Interviewer: What is the target, and where does the binder sit?

Designer: It is a GNAT family N-acetyltransferase from Rhodobacterales. The site combines helices bearing leucines and arginines with neighbouring loops, and a 74-residue minibinder meets it with its first and third helices. Every structure and binding outcome here is a prediction from a modelled interface, not a measurement.

Interviewer: The target sequence is: MTATLRRGGAGDADALARVFRACVLRGAREAYSPAQRLAWAGPAPDPGRWRAKLADTDIRIIEDRGQAVAFAGLKDACFDLLFVHPDHGGRGHARRLHDRLVAEARAAGTRMLTAHASHVSRPVFAHLGWQAGAAAEAARGGVMLGFTVMTLRLELPVQGVQGRTGGSSARPGSSQ

The starting binder is: SKEAYEKAFKAAMKLVDKASGEKDVEKGFEKAKKELPERIKEYLKFIPEKDRKESFDLNLELILELLEKRKAAQ

Co-folded model of the target and the binder:
């Protein structure tokens, strides 16, 4: 009954689209207006977009009982994908995904990571030891979506961070 | 298909738009609430059966929020 962590592949596009929409349409309800969430998620699932992401981004997936429940992605030192299905929060999935991707970035010689954290994922990144920087906005379909630029240095010991996340998180991939 | 999904989403949004234009805002809002579930269900045949309940709930929740915001702006 243990959730498993694996690499994402092209066959996961529908599952990522499903998790992303649940995170944005429901999981971000307290942080973004319904118009903002519609603009971010779009009117329809878009597995083609996620298939393209799977082809060019290092994506990791947590499966629980054969179903994808969380994923994260890192590309070019940019950690812009971190999504935990809102019904599967508080179970350490964000931390597992994060720590796996960060460990591989460190092993590859990366010295600093950047993320564009949604209002929902900002506190999750903070608990994982990231530092909050500038507030930013991105336009999506005529609607402005707010984010925070977050950074993590990989050459220094991560001090004072306990390995706990706040549970479910969602963030827009479009702020990149 | 994505195009069929988008067409039915637009049809659901037309119910929200029509309610916003009614002289009797309360009656318009109640009519849209009654019709939205069937509009959304017409879509779910493009969603795998195991995911249809979740897809229905997510879309209904979002569209009802949009409707409520438009009613409050009246």
């Amino acid at each position: 009954m243990t959730a498993t962590l694996r690499r994402g592949g092209a066959g996961d596009a529908d599952a990522l689209a499903r998790v992303f929409r649940a995170c944005v349409l429901r999981g971000a309800r307290e942080a973004y207006s319904p118009a903002q969430r519609l603009a971010w998620a779009g009117p329809a699932p878009d597995p083609g977009r996620w298939r393209a992401k799977l082809a060019d981004t290092d994506i990791r997936i947590i499966e629980d009982r054969g179903q994808a429940v969380a994923f994260a992605g890192l590309k070019d030192a940019c950690f812009d994908l971190l999504f935990v299905h809102p019904d599967h929060g508080g179970r350490g999935h964000a931390r597992r995904l994060h720590d796996r991707l960060v460990a591989e970035a460190r092993a590859a010689g990366t010295r600093m990571l950047t993320a564009h954290a949604s209002h929902v994922s900002r506190p999750v990144f903070a608990h994982l030891g990231w530092q909050a920087g500038a507030a930013a906005e991105a336009a999506r379909g005529g609607v402005m979506l707010g984010f925070t630029v977050m950074t993590l240095r990989l050459e220094l010991p991560v001090q004072g961070v306990q390995g706990r996340t706040g549970g479910s998180s969602a963030r827009p991939g479009s702020s990149q | 298909s994505k195009e069929a999904y988008e067409k039915a989403f637009k049809a659901a949004m037309k119910l929200v738009d029509k309610a916003s234009g009614e002289k009797d805002v309360e009656k318009g809002f109640e009519k849209a609430k009654k019709e939205l579930p069937e509009r959304i269900k017409e879509y779910l045949k493009f969603i795998p059966e195991k995911d249809r309940k979740e897809s229905f709930d997510l879309n209904l929740e979002l569209i009802l929020e949009l409707l409520e915001k438009r009613k409050a702006a009246q």

Each mutant is made from the running best and compared with it. What does F9Y do?

Designer: Phe9, in the binder's first helix, rests against the target's Leu38 and Pro43. Predicted affinity falls with tyrosine. The ring keeps both partners and binder Asn59 gains a hydrogen bond to target Arg21, but binder Lys2 and Glu6 lose their loop contacts. The added hydroxyl may unsettle this helix's fit.

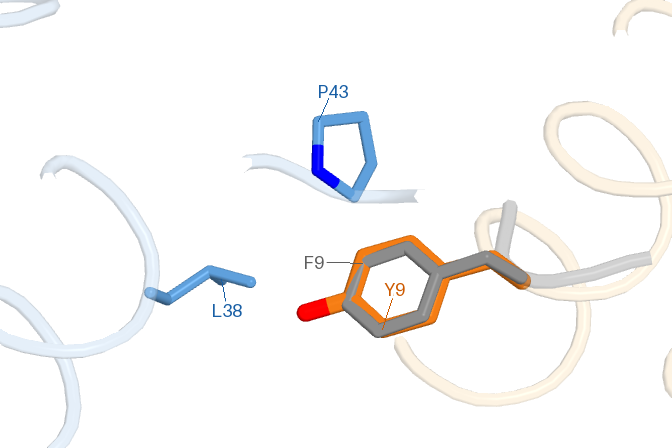
F9Y beside target Leu38 and Pro43, with the old side chain gray, the new one orange and target residues blue. Here and below, any dashes link polar atoms that lie close in one sampled model; some don't hold up in repeat predictions, and the text doesn't count them.

Interviewer: What about L58F?

Designer: Leu58, in the binder's third helix, nestles among target Ala22, Leu25 and Arg26. The mutant is predicted to bind far worse. No reliable bound arrangement emerges, perhaps because the rigid ring is too bulky for that space.

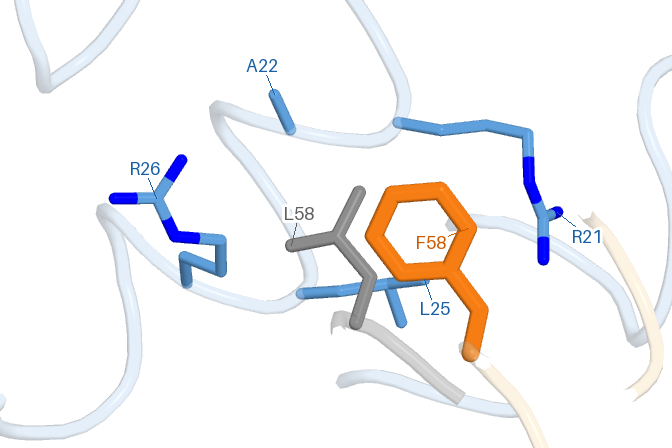
L58F with target Arg21, Ala22, Leu25 and Arg26.

Interviewer: And the charge reversal E49K?

Designer: Binder Glu49 has no lasting contact with the target. Predicted affinity is essentially unchanged. Lysine finds no steady partner either, so charge probably matters little here.

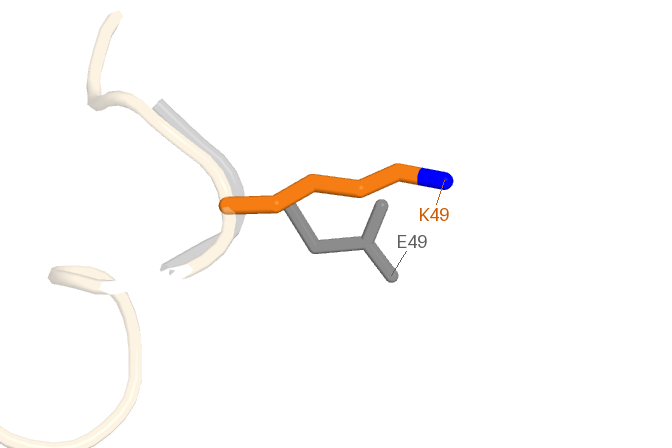
E49K, with no target residue near enough to draw.

Interviewer: How does E54Y fare?

Designer: Binder Glu54 forms a salt bridge with target Arg18 and a hydrogen bond to His85, close to the like-charged Asp87. Predicted affinity decreases sharply. Tyrosine lies against Arg18, but the binder shifts and its first helix loses contacts with target Pro43, Pro45 and Asp46. The carboxylate's polar links likely help hold the binder in position.

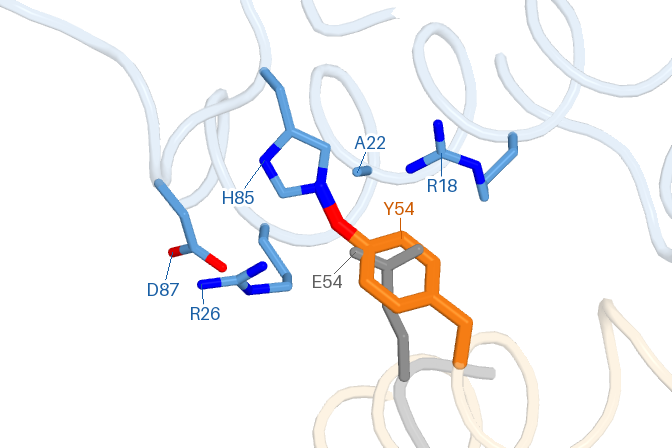
E54Y with target Arg18, His85 and Asp87 among the residues shown.

Interviewer: What happens with K2R?

Designer: Binder Lys2 makes a salt bridge to target Asp46. This mutant is expected to bind about as well as the running best. Arginine keeps the bridge and also leans on Asp46, while binder Leu58 loses touch with target Leu25. Either positive side chain seems to serve, and lysine stays.

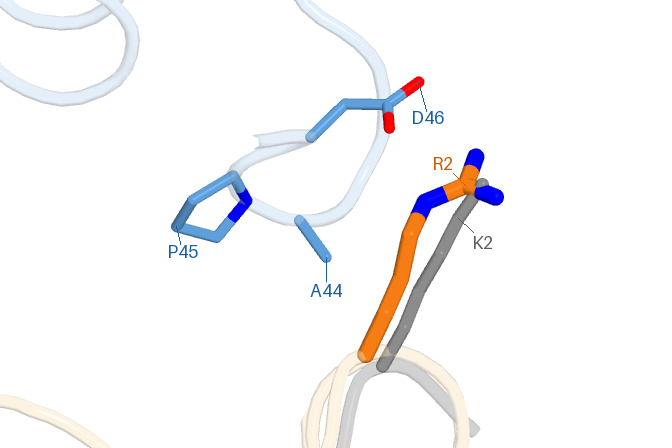
K2R near target Ala44, Pro45 and Asp46.

Interviewer: And Y5K?

Designer: Binder Tyr5 lies along the target loop at Pro43, Ala44 and Pro45. The mutant is expected to be a weaker binder. Lysine makes no steady contact, and binder Lys2 and Glu6 lose theirs, although binder Ile47 and Asn59 now reach target Pro45 and Arg21, respectively. A flat ring probably suits these prolines better than a flexible, charged chain.

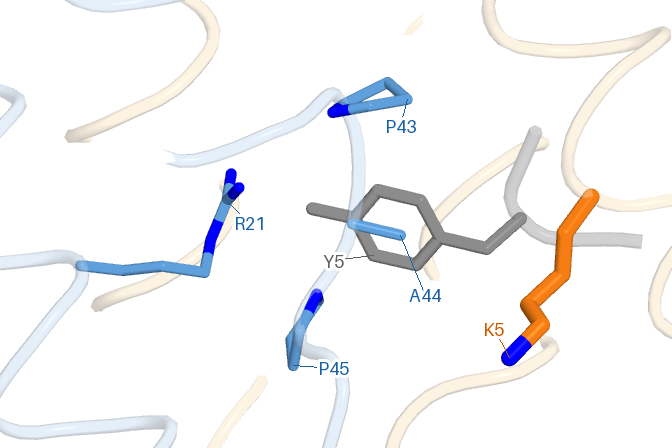
Y5K with target Arg21, Pro43, Ala44 and Pro45.

Interviewer: What does L66R do?

Designer: Binder Leu66 covers target Pro34 and Ala35. Predicted affinity falls steeply, and the binder cannot be placed with confidence. The likely trouble is a positive charge on a nonpolar patch, near the target's own arginines.

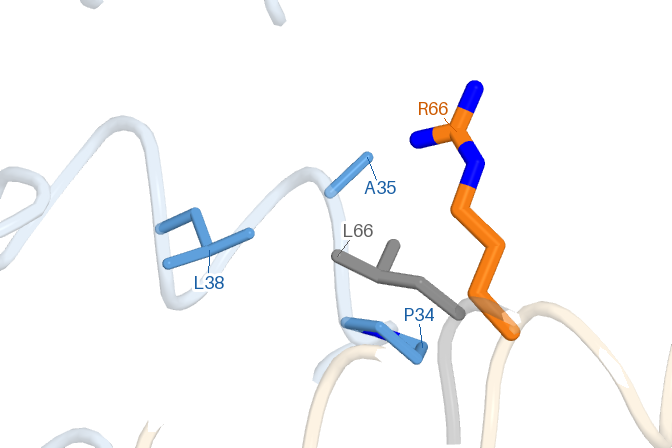
L66R with target Pro34, Ala35 and Leu38.

Interviewer: What about N59D?

Designer: Binder Asn59 only grazes target Arg21. With aspartate, predicted affinity rises, and this mutant becomes the running best. Asp59 forms a salt bridge with Arg21. The two side chains are nearly the same size, so the replacement probably adds attraction without disturbing the packing.

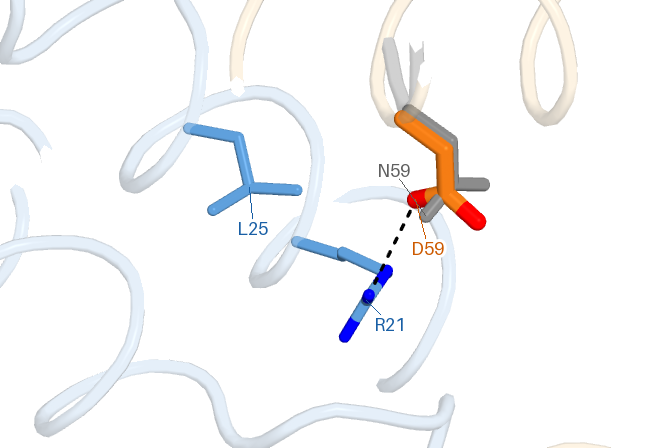
N59D beside target Arg21 and Leu25.

Interviewer: With Asp59 carried forward, how does L66F fare?

Designer: Binder Leu66 still sits on target Pro34 and Ala35. The mutant is predicted to bind better, so the running best now carries both N59D and L66F. Phenylalanine keeps those partners and also reaches target Leu38. Elsewhere, binder Glu54 settles against target His85, and binder Leu62 loses contact with target Arg37. Taken with the arginine result, this suggests the patch welcomes a larger side chain provided it is nonpolar.

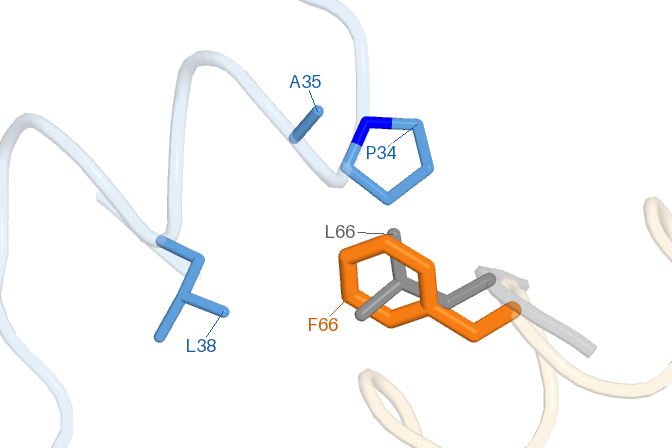
L66F with target Pro34, Ala35 and Leu38.

Interviewer: And L62E?

Designer: Binder Leu62 sits among target Leu25, Pro34 and Leu38. Predicted affinity decreases greatly, and the model gives no dependable placement. Despite the arginines nearby, this position faces nonpolar groups, where stripping water from a carboxylate is probably costly.

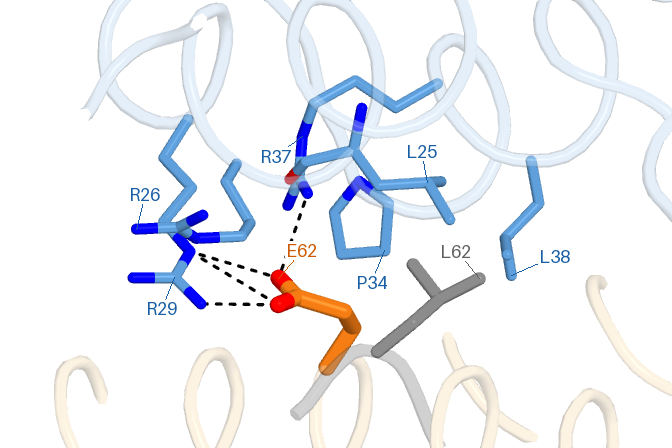
L62E with target Leu25, Arg26, Arg29, Pro34, Arg37 and Leu38.

Interviewer: What does L62V do at the same position?

Designer: It replaces the same leucine between target Leu25, Pro34 and Leu38, and the mutant is predicted to bind worse. Valine holds on to Pro34 and Leu38 but misses Leu25. It is suitably nonpolar, yet apparently too short to span the patch.

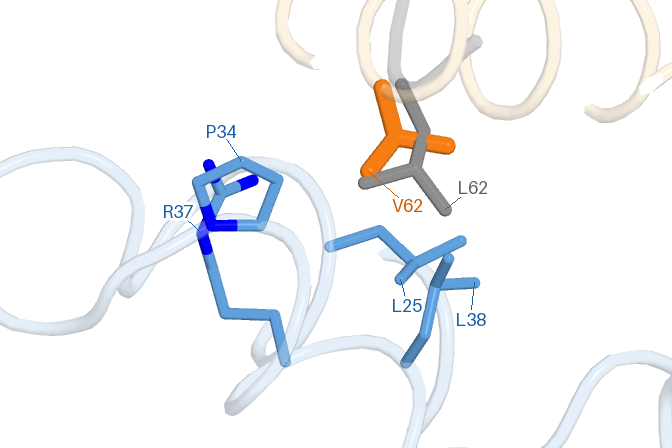
L62V with target Leu25, Pro34, Arg37 and Leu38.

Interviewer: How about K2H?

Designer: In the running best, Lys2 lies against target Asp46 and pairs with its charge. Predicted affinity holds roughly steady. Histidine still touches Asp46 and trades the salt bridge for a hydrogen bond to the backbone of target Pro45. The exchange may be about even, and it is not carried forward.

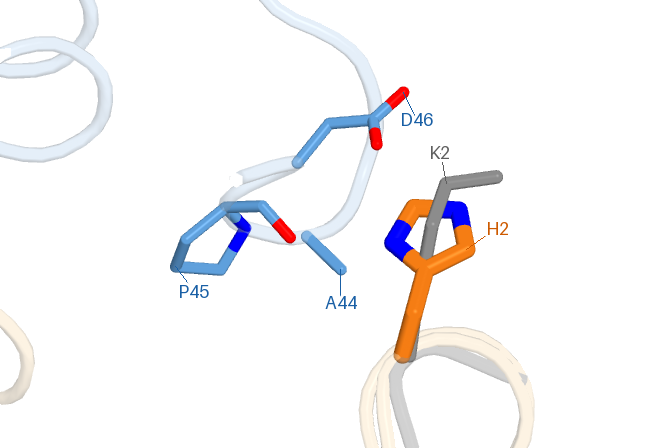
K2H near target Ala44, Pro45 and Asp46.

Interviewer: And K10H?

Designer: Binder Lys10 just brushes target Pro43. There is no appreciable change in predicted affinity, so lysine stays. Histidine does sit more fully against Pro43, but this extra contact seems to add little.

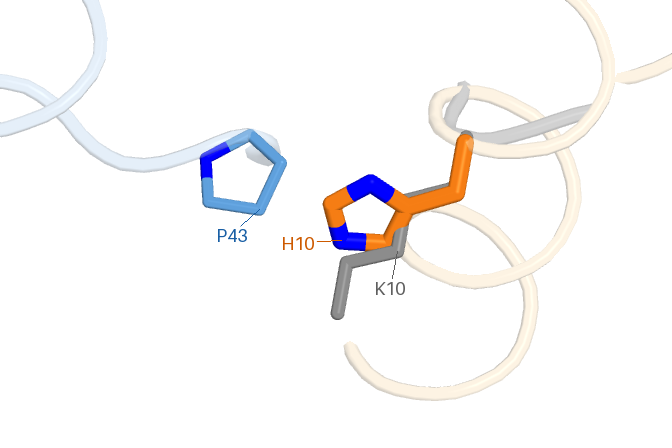
K10H beside target Pro43.

Interviewer: What happens with E65V?

Designer: Binder Glu65 runs alongside target Arg29 and Pro34 and forms a salt bridge with Arg37. The replacement is expected to give a weaker binder. Valine retains only Pro34, and binder Leu62 loses contact with target Leu25. Glutamate's reach and charge probably both contribute, though this mutant cannot separate them.

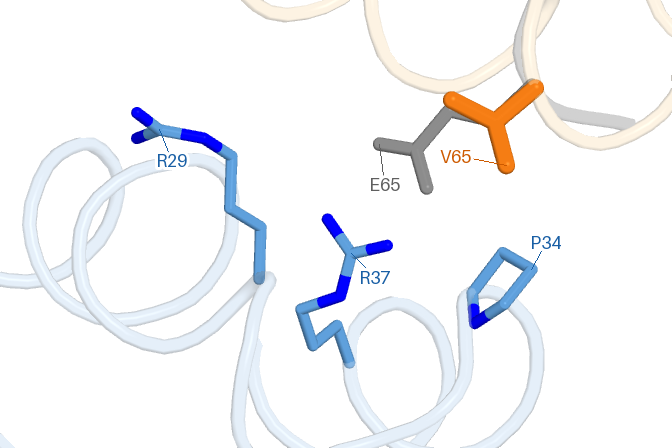
E65V with target Arg29, Pro34 and Arg37.

Interviewer: What about L62S?

Designer: Binder Leu62 again starts out touching target Leu25, Pro34 and Leu38. Predicted affinity falls a long way. Serine scarcely reaches Leu25, the binder shifts, and its first helix loses packing against target Ala44, Pro45 and Asp46. A small polar group likely leaves the nonpolar patch unfilled, with effects across the interface.

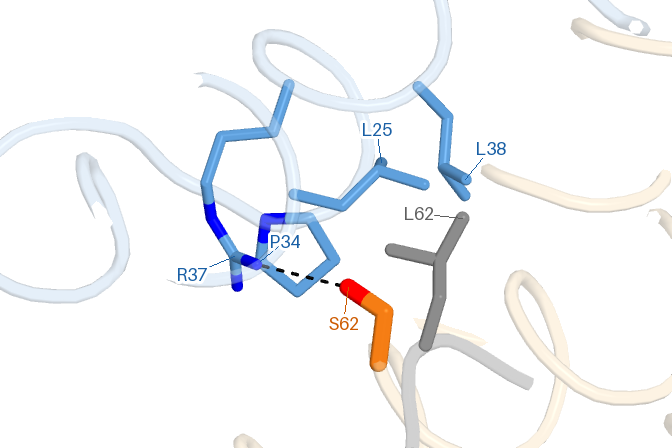
L62S with target Leu25, Pro34, Arg37 and Leu38.

Interviewer: How does E61S fare?

Designer: Binder Glu61 has a salt bridge to target Arg26. The mutant is predicted to bind about equally well, and the running best stands. Serine gives up the bridge and only skims target Arg29. Binder Glu54 also stops pressing against target His85 and moves clear of Asp87. The contacts do not settle why losing this bridge costs so little.

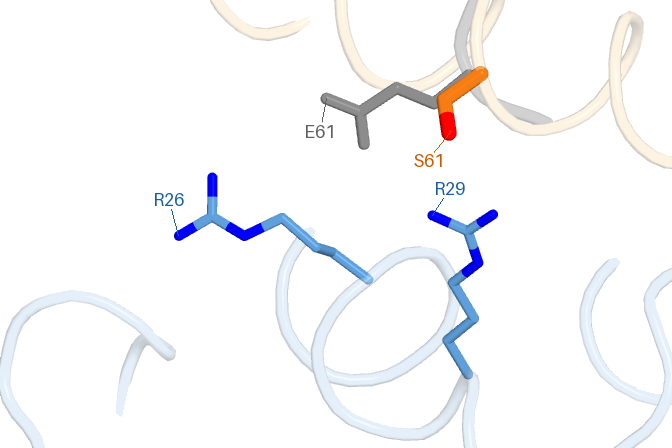
E61S near target Arg26 and Arg29.

Interviewer: Which design is best overall?

Designer: The one carrying N59D and L66F. It is predicted to bind far better than the starting design, and its interface is modelled with confidence.

Its sequence is: SKEAYEKAFKAAMKLVDKASGEKDVEKGFEKAKKELPERIKEYLKFIPEKDRKESFDLDLELILEFLEKRKAAQ

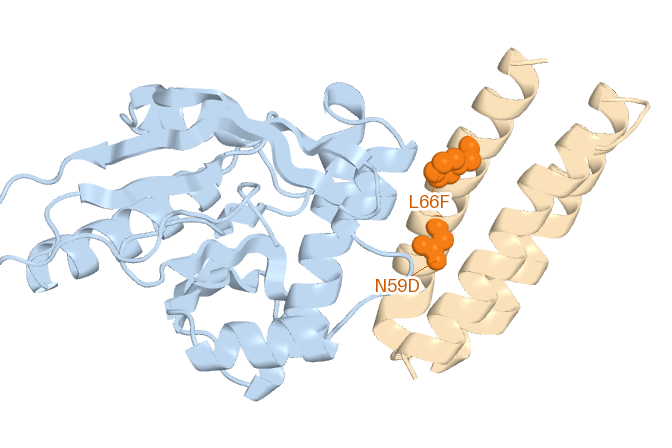
The whole final complex, with the target pale blue, the binder pale orange and the N59D and L66F side chains as orange spheres.

Interviewer: So what does this target want from a binder?

Designer: The predictions favor a nonpolar stripe on the binder's third helix, sized to each spot. That means leucine at 58 against target Ala22, Leu25 and Arg26, leucine at 62 spanning Leu25, Pro34 and Leu38, and phenylalanine at 66 over Pro34, Ala35 and Leu38.

Around that stripe, they favor acidic side chains facing arginines: binder Glu54, Asp59 and Glu65 pair with target Arg18, Arg21 and Arg37, respectively. On the first helix, they favor keeping Tyr5 and Phe9 against the target's Pro43 loop. Binder positions 2, 10, 49 and 61 tolerate the replacements tried, so a contact gained or lost need not change predicted affinity.

The choices to avoid in the binder are a charged or shorter side chain at 62, a bulky ring at 58, a positive charge at 5 or 66, an added hydroxyl at 9, and loss of the glutamate at 54 or 65.